# Substitutions in a minibinder against an SMI1/KNR4 family protein

The target is an SMI1/KNR4 family protein from Priestia.

Target sequence: MVYITSLGKKLSNQEINAFEIEHNLSLPFKYKQFMLENNGAIIEPSVFQISEDKGESVLSALFAIDRNLKRNVLEKYIFIYDGRIPEEFLPIGKDPGGNVICVNNDDHIYFWDHEEETSQPNDLNNMY

Starting binder: MTVLELAEMMQGMTPRQRRRMFVSLIRKEIREVNGNDNDDFVDDILEKYYDDFYELYNKYTRKMRKASTKEERVEILEELFDEVKEILQ

Predicted complex (target, then binder):
């Protein structure tokens, strides 16, 4: 049995659309429908399997759109992970170890292991 | 790459590309100021000072929008780097 507890205030379609415009992004369809019903979430049971080879992890939270919250705010994690995870992925949650749960434009869910990030060379050259 | 070259490159970027570059520059400075390349450490510092960095990003964006000369854009970037260092102490 799965229990979902919303973190933020209930969102309207207009509020989600305003968020998309402000941040120059389009939320994937199923994820947007989830956000309309549950603005951020704590999900119980929180344990999920990554793969047989990589084992399990814990979902700490799914991020919320709510300017009154200080923790688990979606726009914060979009900002801080921009450039660290591939552009086609939206960070929607994290585990206790700093890994990220992502969704792509087709609503496919991914686990991003912060220790297995892609190439660094272009980022260093582009800075200085 | 000089600050001038960086400024010119960033002017050719989309708003999302500029934000990505801005965050990358902050991460680089966190590594340099602290002498620590560990990604978990860098993530923690960036998260700890998120409010300060986000406000700095908005300030930088507004100043760059108003800049009309190469010299102004260079000065804005140099100020940005100084302000990032001040946040990190």
């Amino acid at each position: 049995m799965v229990y979902i507890t919303s973190l933020g205030k209930k969102l309207s379609n207009q509020e989600i659309n305003a968020f998309e415009i402000e941040h120059n992004l389009s939320l994937p369809f199923k994820y947007k429908q989830f956000m309309l019903e549950n603005n951020g979430a704590i999900i119980e049971p929180s344990v999920f399997q990554i793969s047989e080879d990589k084992g399990e992890s814990v979902l700490s939270a799914l991020f919320a759109i709510d300017r009154n919250l200080k923790r688990n705010v979606l726009e914060k994690y979009i900002f801080i992970y921009d450039g660290r995870i591939p552009e086609e992925f939206l960070p929607i949650g994290k585990d206790p170890g700093g890994n990220v749960i992502c969704v792509n434009n087709d609503d496919h869910i991914y686990f991003w292991d912060h220790e297995e990030e892609t190439s660094q060379p272009n980022d260093l050259n582009n800075m200085y | 790459m000089t600050v001038l070259e960086l400024a010119e490159m960033m002017q050719g970027m989309t708003p999302r590309q500029r934000r990505r570059m801005f965050v990358s520059l902050i991460r680089k400075e966190i590594r340099e100021v602290n002498g620590n390349d560990n990604d978990d450490f860098v993530d923690d510092i960036l998260e700890k000072y998120y409010d300060d960095f986000y406000e700095l990003y908005n300030k930088y964006t507004r100043k760059m929008r108003k800049a009309s000369t190469k010299e102004e854009r260079v000065e804005i970037l140099e100020e940005l780097f100084d302000e990032v260092k001040e946040i990190l102490q």

All structures and changes in binding described here come from computational prediction, not from experiment.

## Contacts with target F79, I80 and D82

The starting binder is the first reference, the design against which variants are compared. F22D replaces a helix 2 ring that rests against target F79. Predicted affinity is essentially unchanged, and the substitution is not kept. D22 makes no lasting contact with the target, so the ring appears dispensable, perhaps because several other binder residues also cover F79.

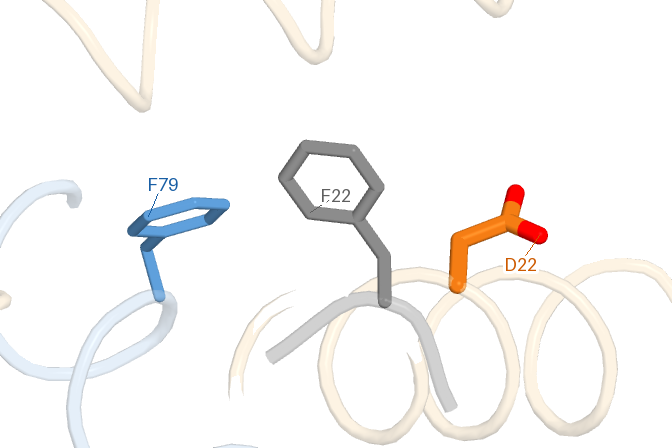
F22D beside target F79, with the old side chain in gray, the new one in orange and target residues in blue. Throughout, dashed lines are the polar contacts of just the one model drawn; the discussion ignores those that don't recur across predictions.

R19F, also in helix 2, removes an arginine that lies against target F79 and forms a salt bridge with target D82. The variant is a poorer predicted binder and is dropped. It cannot be placed reliably on the target. A plausible cause is that phenylalanine offers no polar group to the D82 carboxylate.

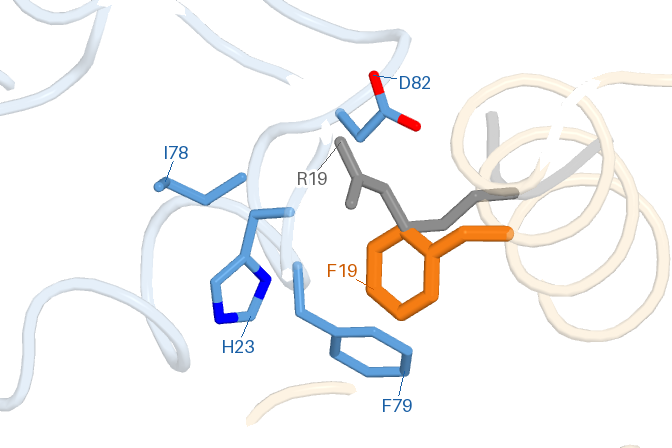
R19F with target H23, I78, F79 and D82.

In helix 3, L46N changes a leucine that touches target I80. The substitution is predicted to destabilize the complex and is rejected. No dependable binding geometry emerges, possibly because a polar amide is a poor partner for the aliphatic I80.

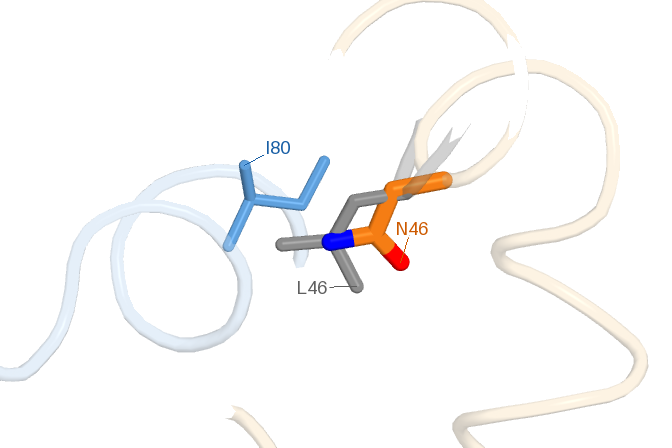
L46N next to target I80.

## Helix 3 and the target surface from K76 to R84

The next variant combines D39N with F81L. Binder D39, in helix 3, forms a salt bridge with target R84 but sits near the like charge of target E117, while binder F81, in helix 4, is outside the interface. Predicted affinity holds level, and the reference stays. N39 still touches R84 and now hydrogen bonds to E117, so relief of repulsion may offset the lost salt bridge.

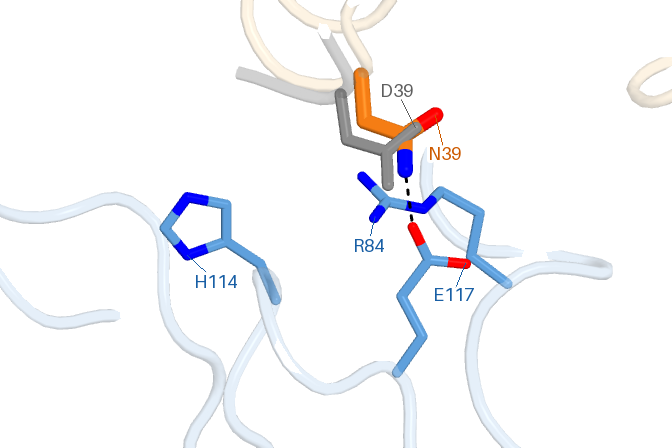
D39N among target R84, H114 and E117.

D43P removes another helix 3 salt bridge to target R84. Predicted affinity falls, and the proline is discarded. The binding mode becomes uncertain. Proline cannot pair with R84 and lacks the backbone NH that a helix needs, either of which could explain the loss.

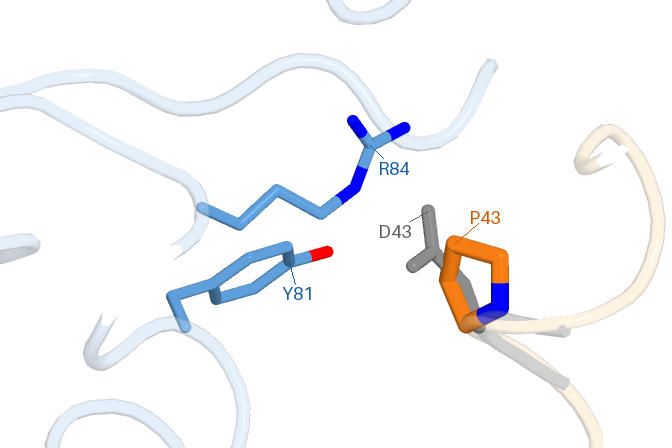
D43P near target Y81 and R84, with the variant superimposed on the earlier design's pose.

K28H, Y54K and M64W are made together. Of the original residues, only Y54 in helix 3 contacts the target, at F79. The variant is neither a better nor a poorer predicted binder and is not adopted. K54 still lies against F79, probably through its methylene chain, while H28 and W64 remain out of contact.

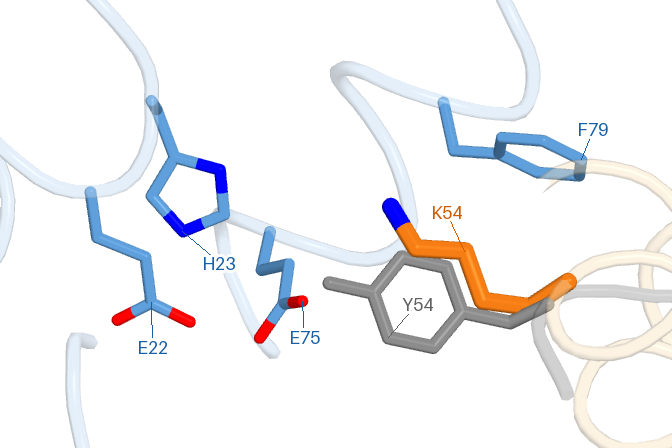
Y54K with target E22, H23, E75 and F79.

D43T and Y50M alter two helix 3 positions: the aspartate paired with target R84 and a tyrosine resting on target K76 and F79. Predicted affinity rises sharply, and this variant becomes the reference. T43 hydrogen bonds to R84 and touches target Y81, while M50 lies across target K76, Y77 and I80. Binder D40 takes over from D39 in bridging to R84, and binder R20 and D51 gain salt bridges to target E87 and K76. Threonine's mix of hydroxyl and methyl groups may suit this site, but the two substitutions are not tested separately.

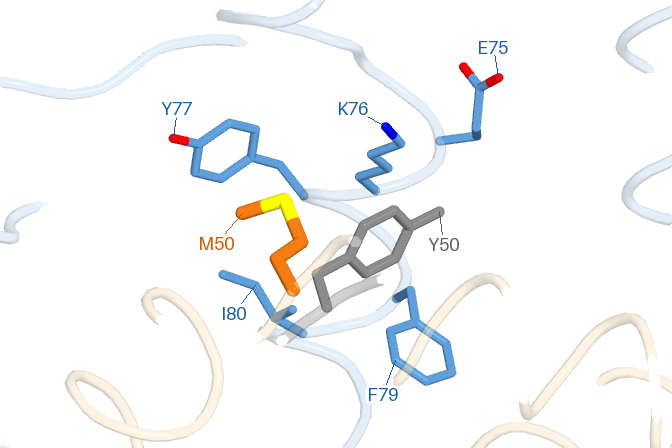
Y50M against target E75, K76, Y77, F79 and I80.

S24R, D39N and E47A follow. Binder S24, in helix 2, has no steady partner, and D39 sits near target E117. E47, in helix 3, touches target Y77 and I80, hydrogen bonds to Y77 and forms a salt bridge with target K94. The combination is predicted to destabilize the complex severely and is rejected. R24 finds no partner, N39 hydrogen bonds to E117, and A47 retains only I80. Binder M50 also loses Y77, so this arrangement may depend on the glutamate's contacts.

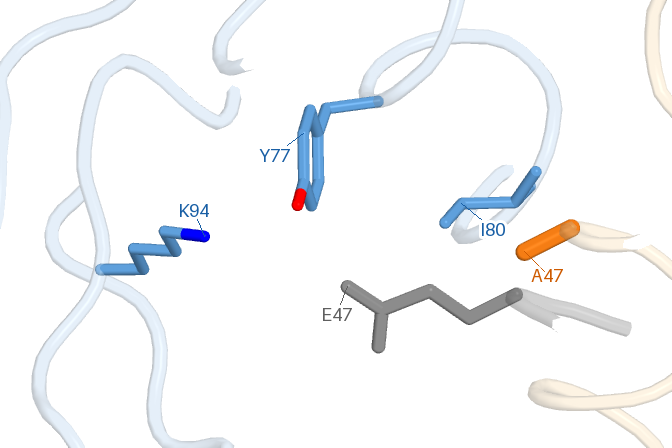
E47A with target Y77, I80 and K94.

V3L, at a helix 1 position outside the interface, is paired with D39N, which again neutralizes the charge near target E117. The result is a poorer predicted binder, and the reference stands. N39 touches and hydrogen bonds to E117, and L3 stays clear of the target. These contacts do not explain the decline.

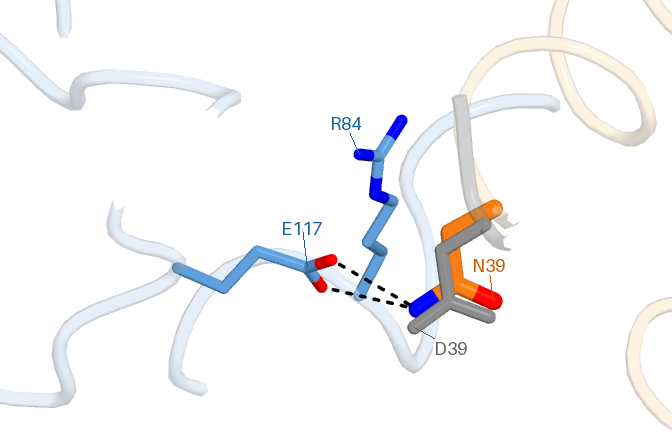
D39N near target R84 and E117.

T43L, E47G and Y54F change three helix 3 residues. T43 contacts target Y81 and R84, E47 contacts target Y77, I80 and K94, and Y54 lies against target E75, K76 and F79. Predicted affinity falls steeply, and none of the three is kept. No reliable complex is obtained. Each substitution removes a polar group, and glycine tends to weaken helices, but their individual effects are unknown.

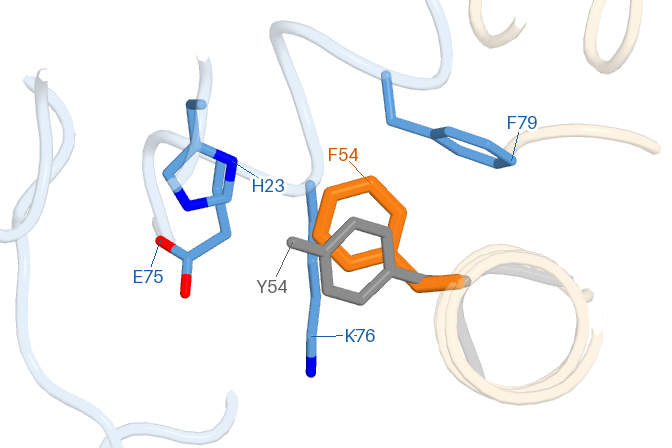
Y54F near target H23, E75, K76 and F79, with the variant superimposed on the earlier design's pose.

## Helix 2, peripheral positions and the target's R84 loop

V3L and S24R, both at positions without steady target contact, are now combined with M50Y, which replaces the methionine lying on target K76, Y77 and I80. This set is predicted to stabilize the complex and becomes the reference. Y50 returns to target K76 and F79, R24 reaches target G83, and L3 makes no contact. Binder R16 and R20 lose their salt bridges to target E87, but P15 meets target N24, and R19 and R20 hydrogen bond to the backbone of target H23 and I85. A better-seated helix 2 may account for the gain, and methionine at 50 is evidently not required.

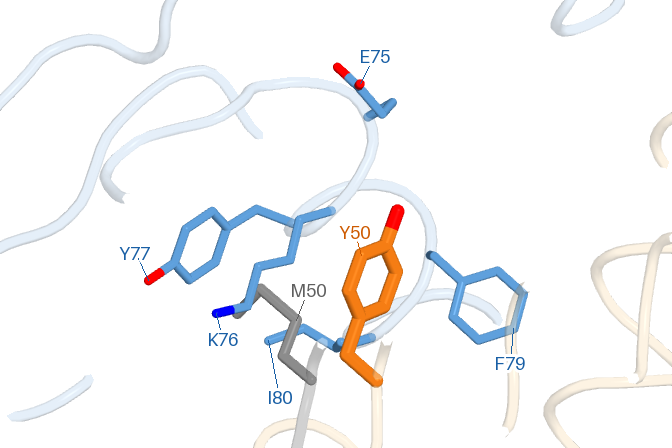
M50Y with target E75, K76, Y77, F79 and I80.

E29K in helix 2 and V84A in helix 4 change binder residues that do not engage the target. Predicted affinity barely moves, and neither is retained. The new side chains also lie outside the interface, consistent with the lack of effect.

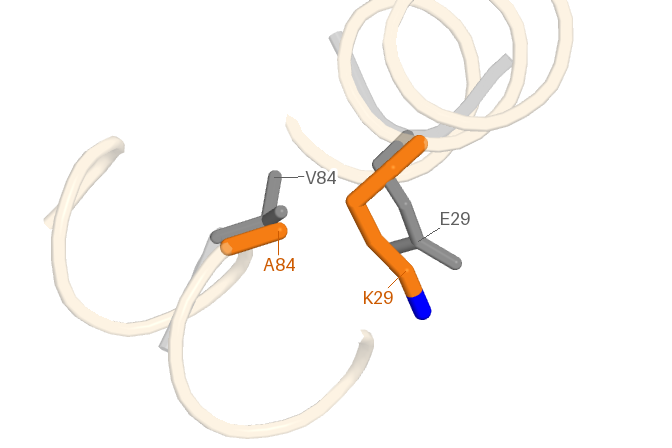
E29K and V84A, with no target residue near enough to be drawn.

D39F replaces an aspartate that now touches target R84 and E117 and makes a backbone hydrogen bond with R84. The variant is a much poorer predicted binder and is discarded. F39 contacts target Y81, R84, W112 and H114, but binder D40 loses its salt bridge to R84 and binder T43 loses Y81. The bulky ring appears to gain its contacts by displacing those of its neighbours.

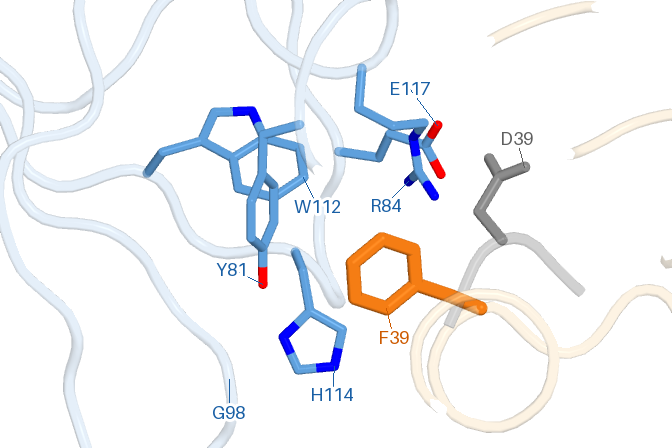
D39F among target Y81, R84, G98, W112, H114 and E117.

R31K, D39N and E47A are introduced together. Binder R31, in helix 2, has no target partner, and D39 lies against target R84 and E117. E47 now forms a salt bridge with target K76, hydrogen bonds to target Y77 and touches target I80. Predicted affinity rises, and all three pass into the reference. N39 keeps the backbone bond with R84 and replaces repulsion from E117 with a hydrogen bond. A47 touches only I80, which binder T43 now also reaches, and K31 makes no contact. D39N and E47A were both part of an earlier large loss, so their effect seems to depend on context, perhaps on whether position 50 is methionine or tyrosine.

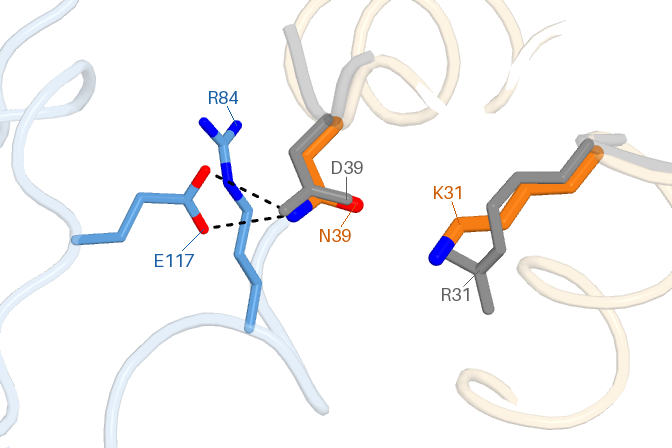
D39N and R31K, shown with target R84 and E117.

## Target D82 and its neighbours

R19Q changes an arginine that forms a salt bridge with target D82 and hydrogen bonds to the backbone of target H23. This single substitution is predicted to stabilize the complex and is carried forward. Q19 hydrogen bonds to D82 and lies against target F79. Binder F22 regains contact with F79, while binder Y57 loses it. Together with R19F, this suggests that position 19 needs a polar partner for D82 but not a positive charge.

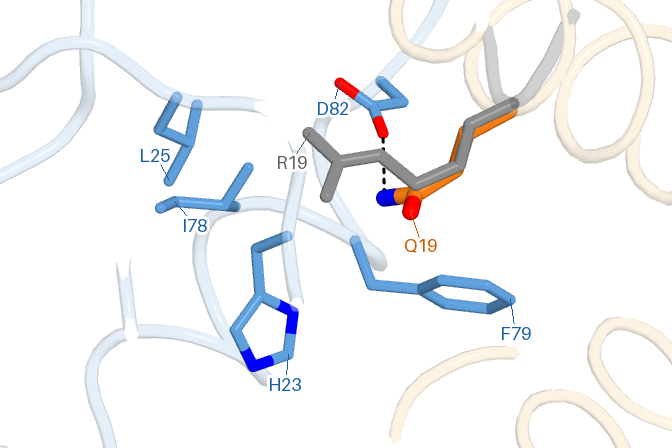
R19Q with target H23, L25, I78, F79 and D82.

V23L, R24K and Y54M are conservative in charge. Binder V23 touches target F79 and D82, R24 touches target G83, and Y54 touches target H23 and F79. Predicted affinity drops sharply, so the reference is retained. L23 keeps both partners, but K24 loses G83 and M54 keeps only F79. Binder R16 and Q19 also lose their polar bonds to D82. The larger leucine might shift helix 2, although no substitution is isolated.

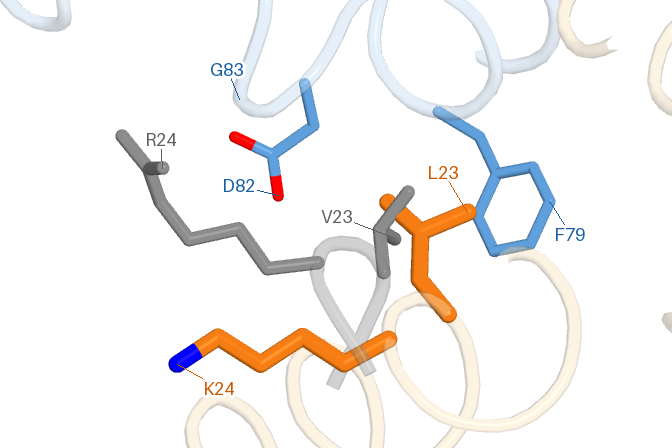
V23L and R24K beside target F79, D82 and G83.

N39D and T43D restore two starting aspartates. N39 bonds with target R84 and E117, and T43 hydrogen bonds to R84 while touching target I80 and Y81. The pair is predicted to destabilize the complex strongly and is rejected. D43 forms a salt bridge with R84 but gives up I80 and Y81, and D39 loses its hydrogen bonds. Added charge apparently does not make up for the lost packing and hydrogen bonding.

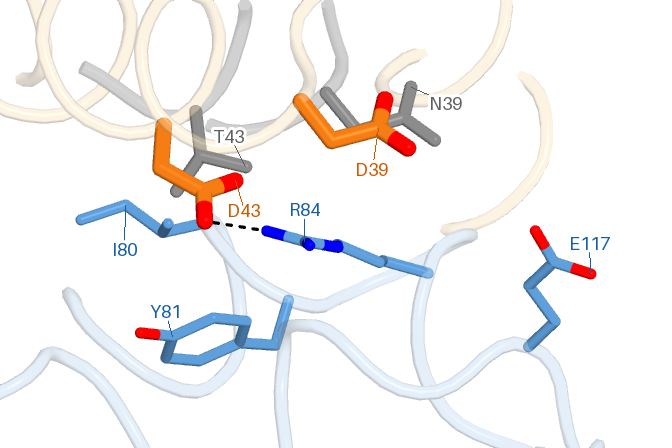
T43D and N39D with target I80, Y81, R84 and E117.

## What the target favors

The best design carries V3L, R19Q, S24R, R31K, D39N, D43T and E47A, and is a far better predicted binder than the starting design.

Final binder: MTLLELAEMMQGMTPRQRQRMFVRLIRKEIKEVNGNDNNDFVTDILAKYYDDFYELYNKYTRKMRKASTKEERVEILEELFDEVKEILQ

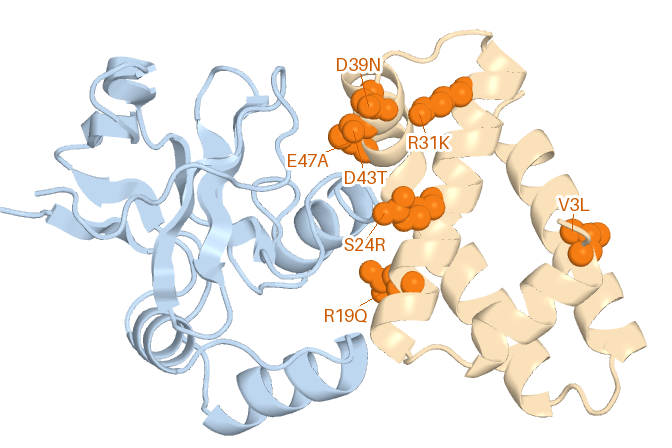
The final complex, with the target in pale blue, the binder in pale orange and side chains that differ from the start as orange spheres.

The predictions favor nonpolar cover for target F79 and I80. Binder F22, V23, Y50, F53 and Y54 surround F79, while T43, L46 and A47 meet I80. Leucine is preferred to asparagine at 46, whereas positions 22 and 54 tolerated charged residues in the starting background.

Around target D82, the predictions favor polar donors: glutamine at binder position 19, with R16 and R20 supplying salt bridges and R24 and R27 contacting the adjoining loop. Near target R84, they favor the compact, neutral pair N39 and T43 alongside the acidic D40, although the benefit of N39, like that of A47, depends on the surrounding sequence.

The predictions weigh against phenylalanine at 19 or 39, proline at 43, aspartates at both 39 and 43, and the combinations T43L/E47G/Y54F and V23L/R24K/Y54M. An added salt bridge or aromatic contact is not expected to help when it costs the packing and hydrogen bonds already in place.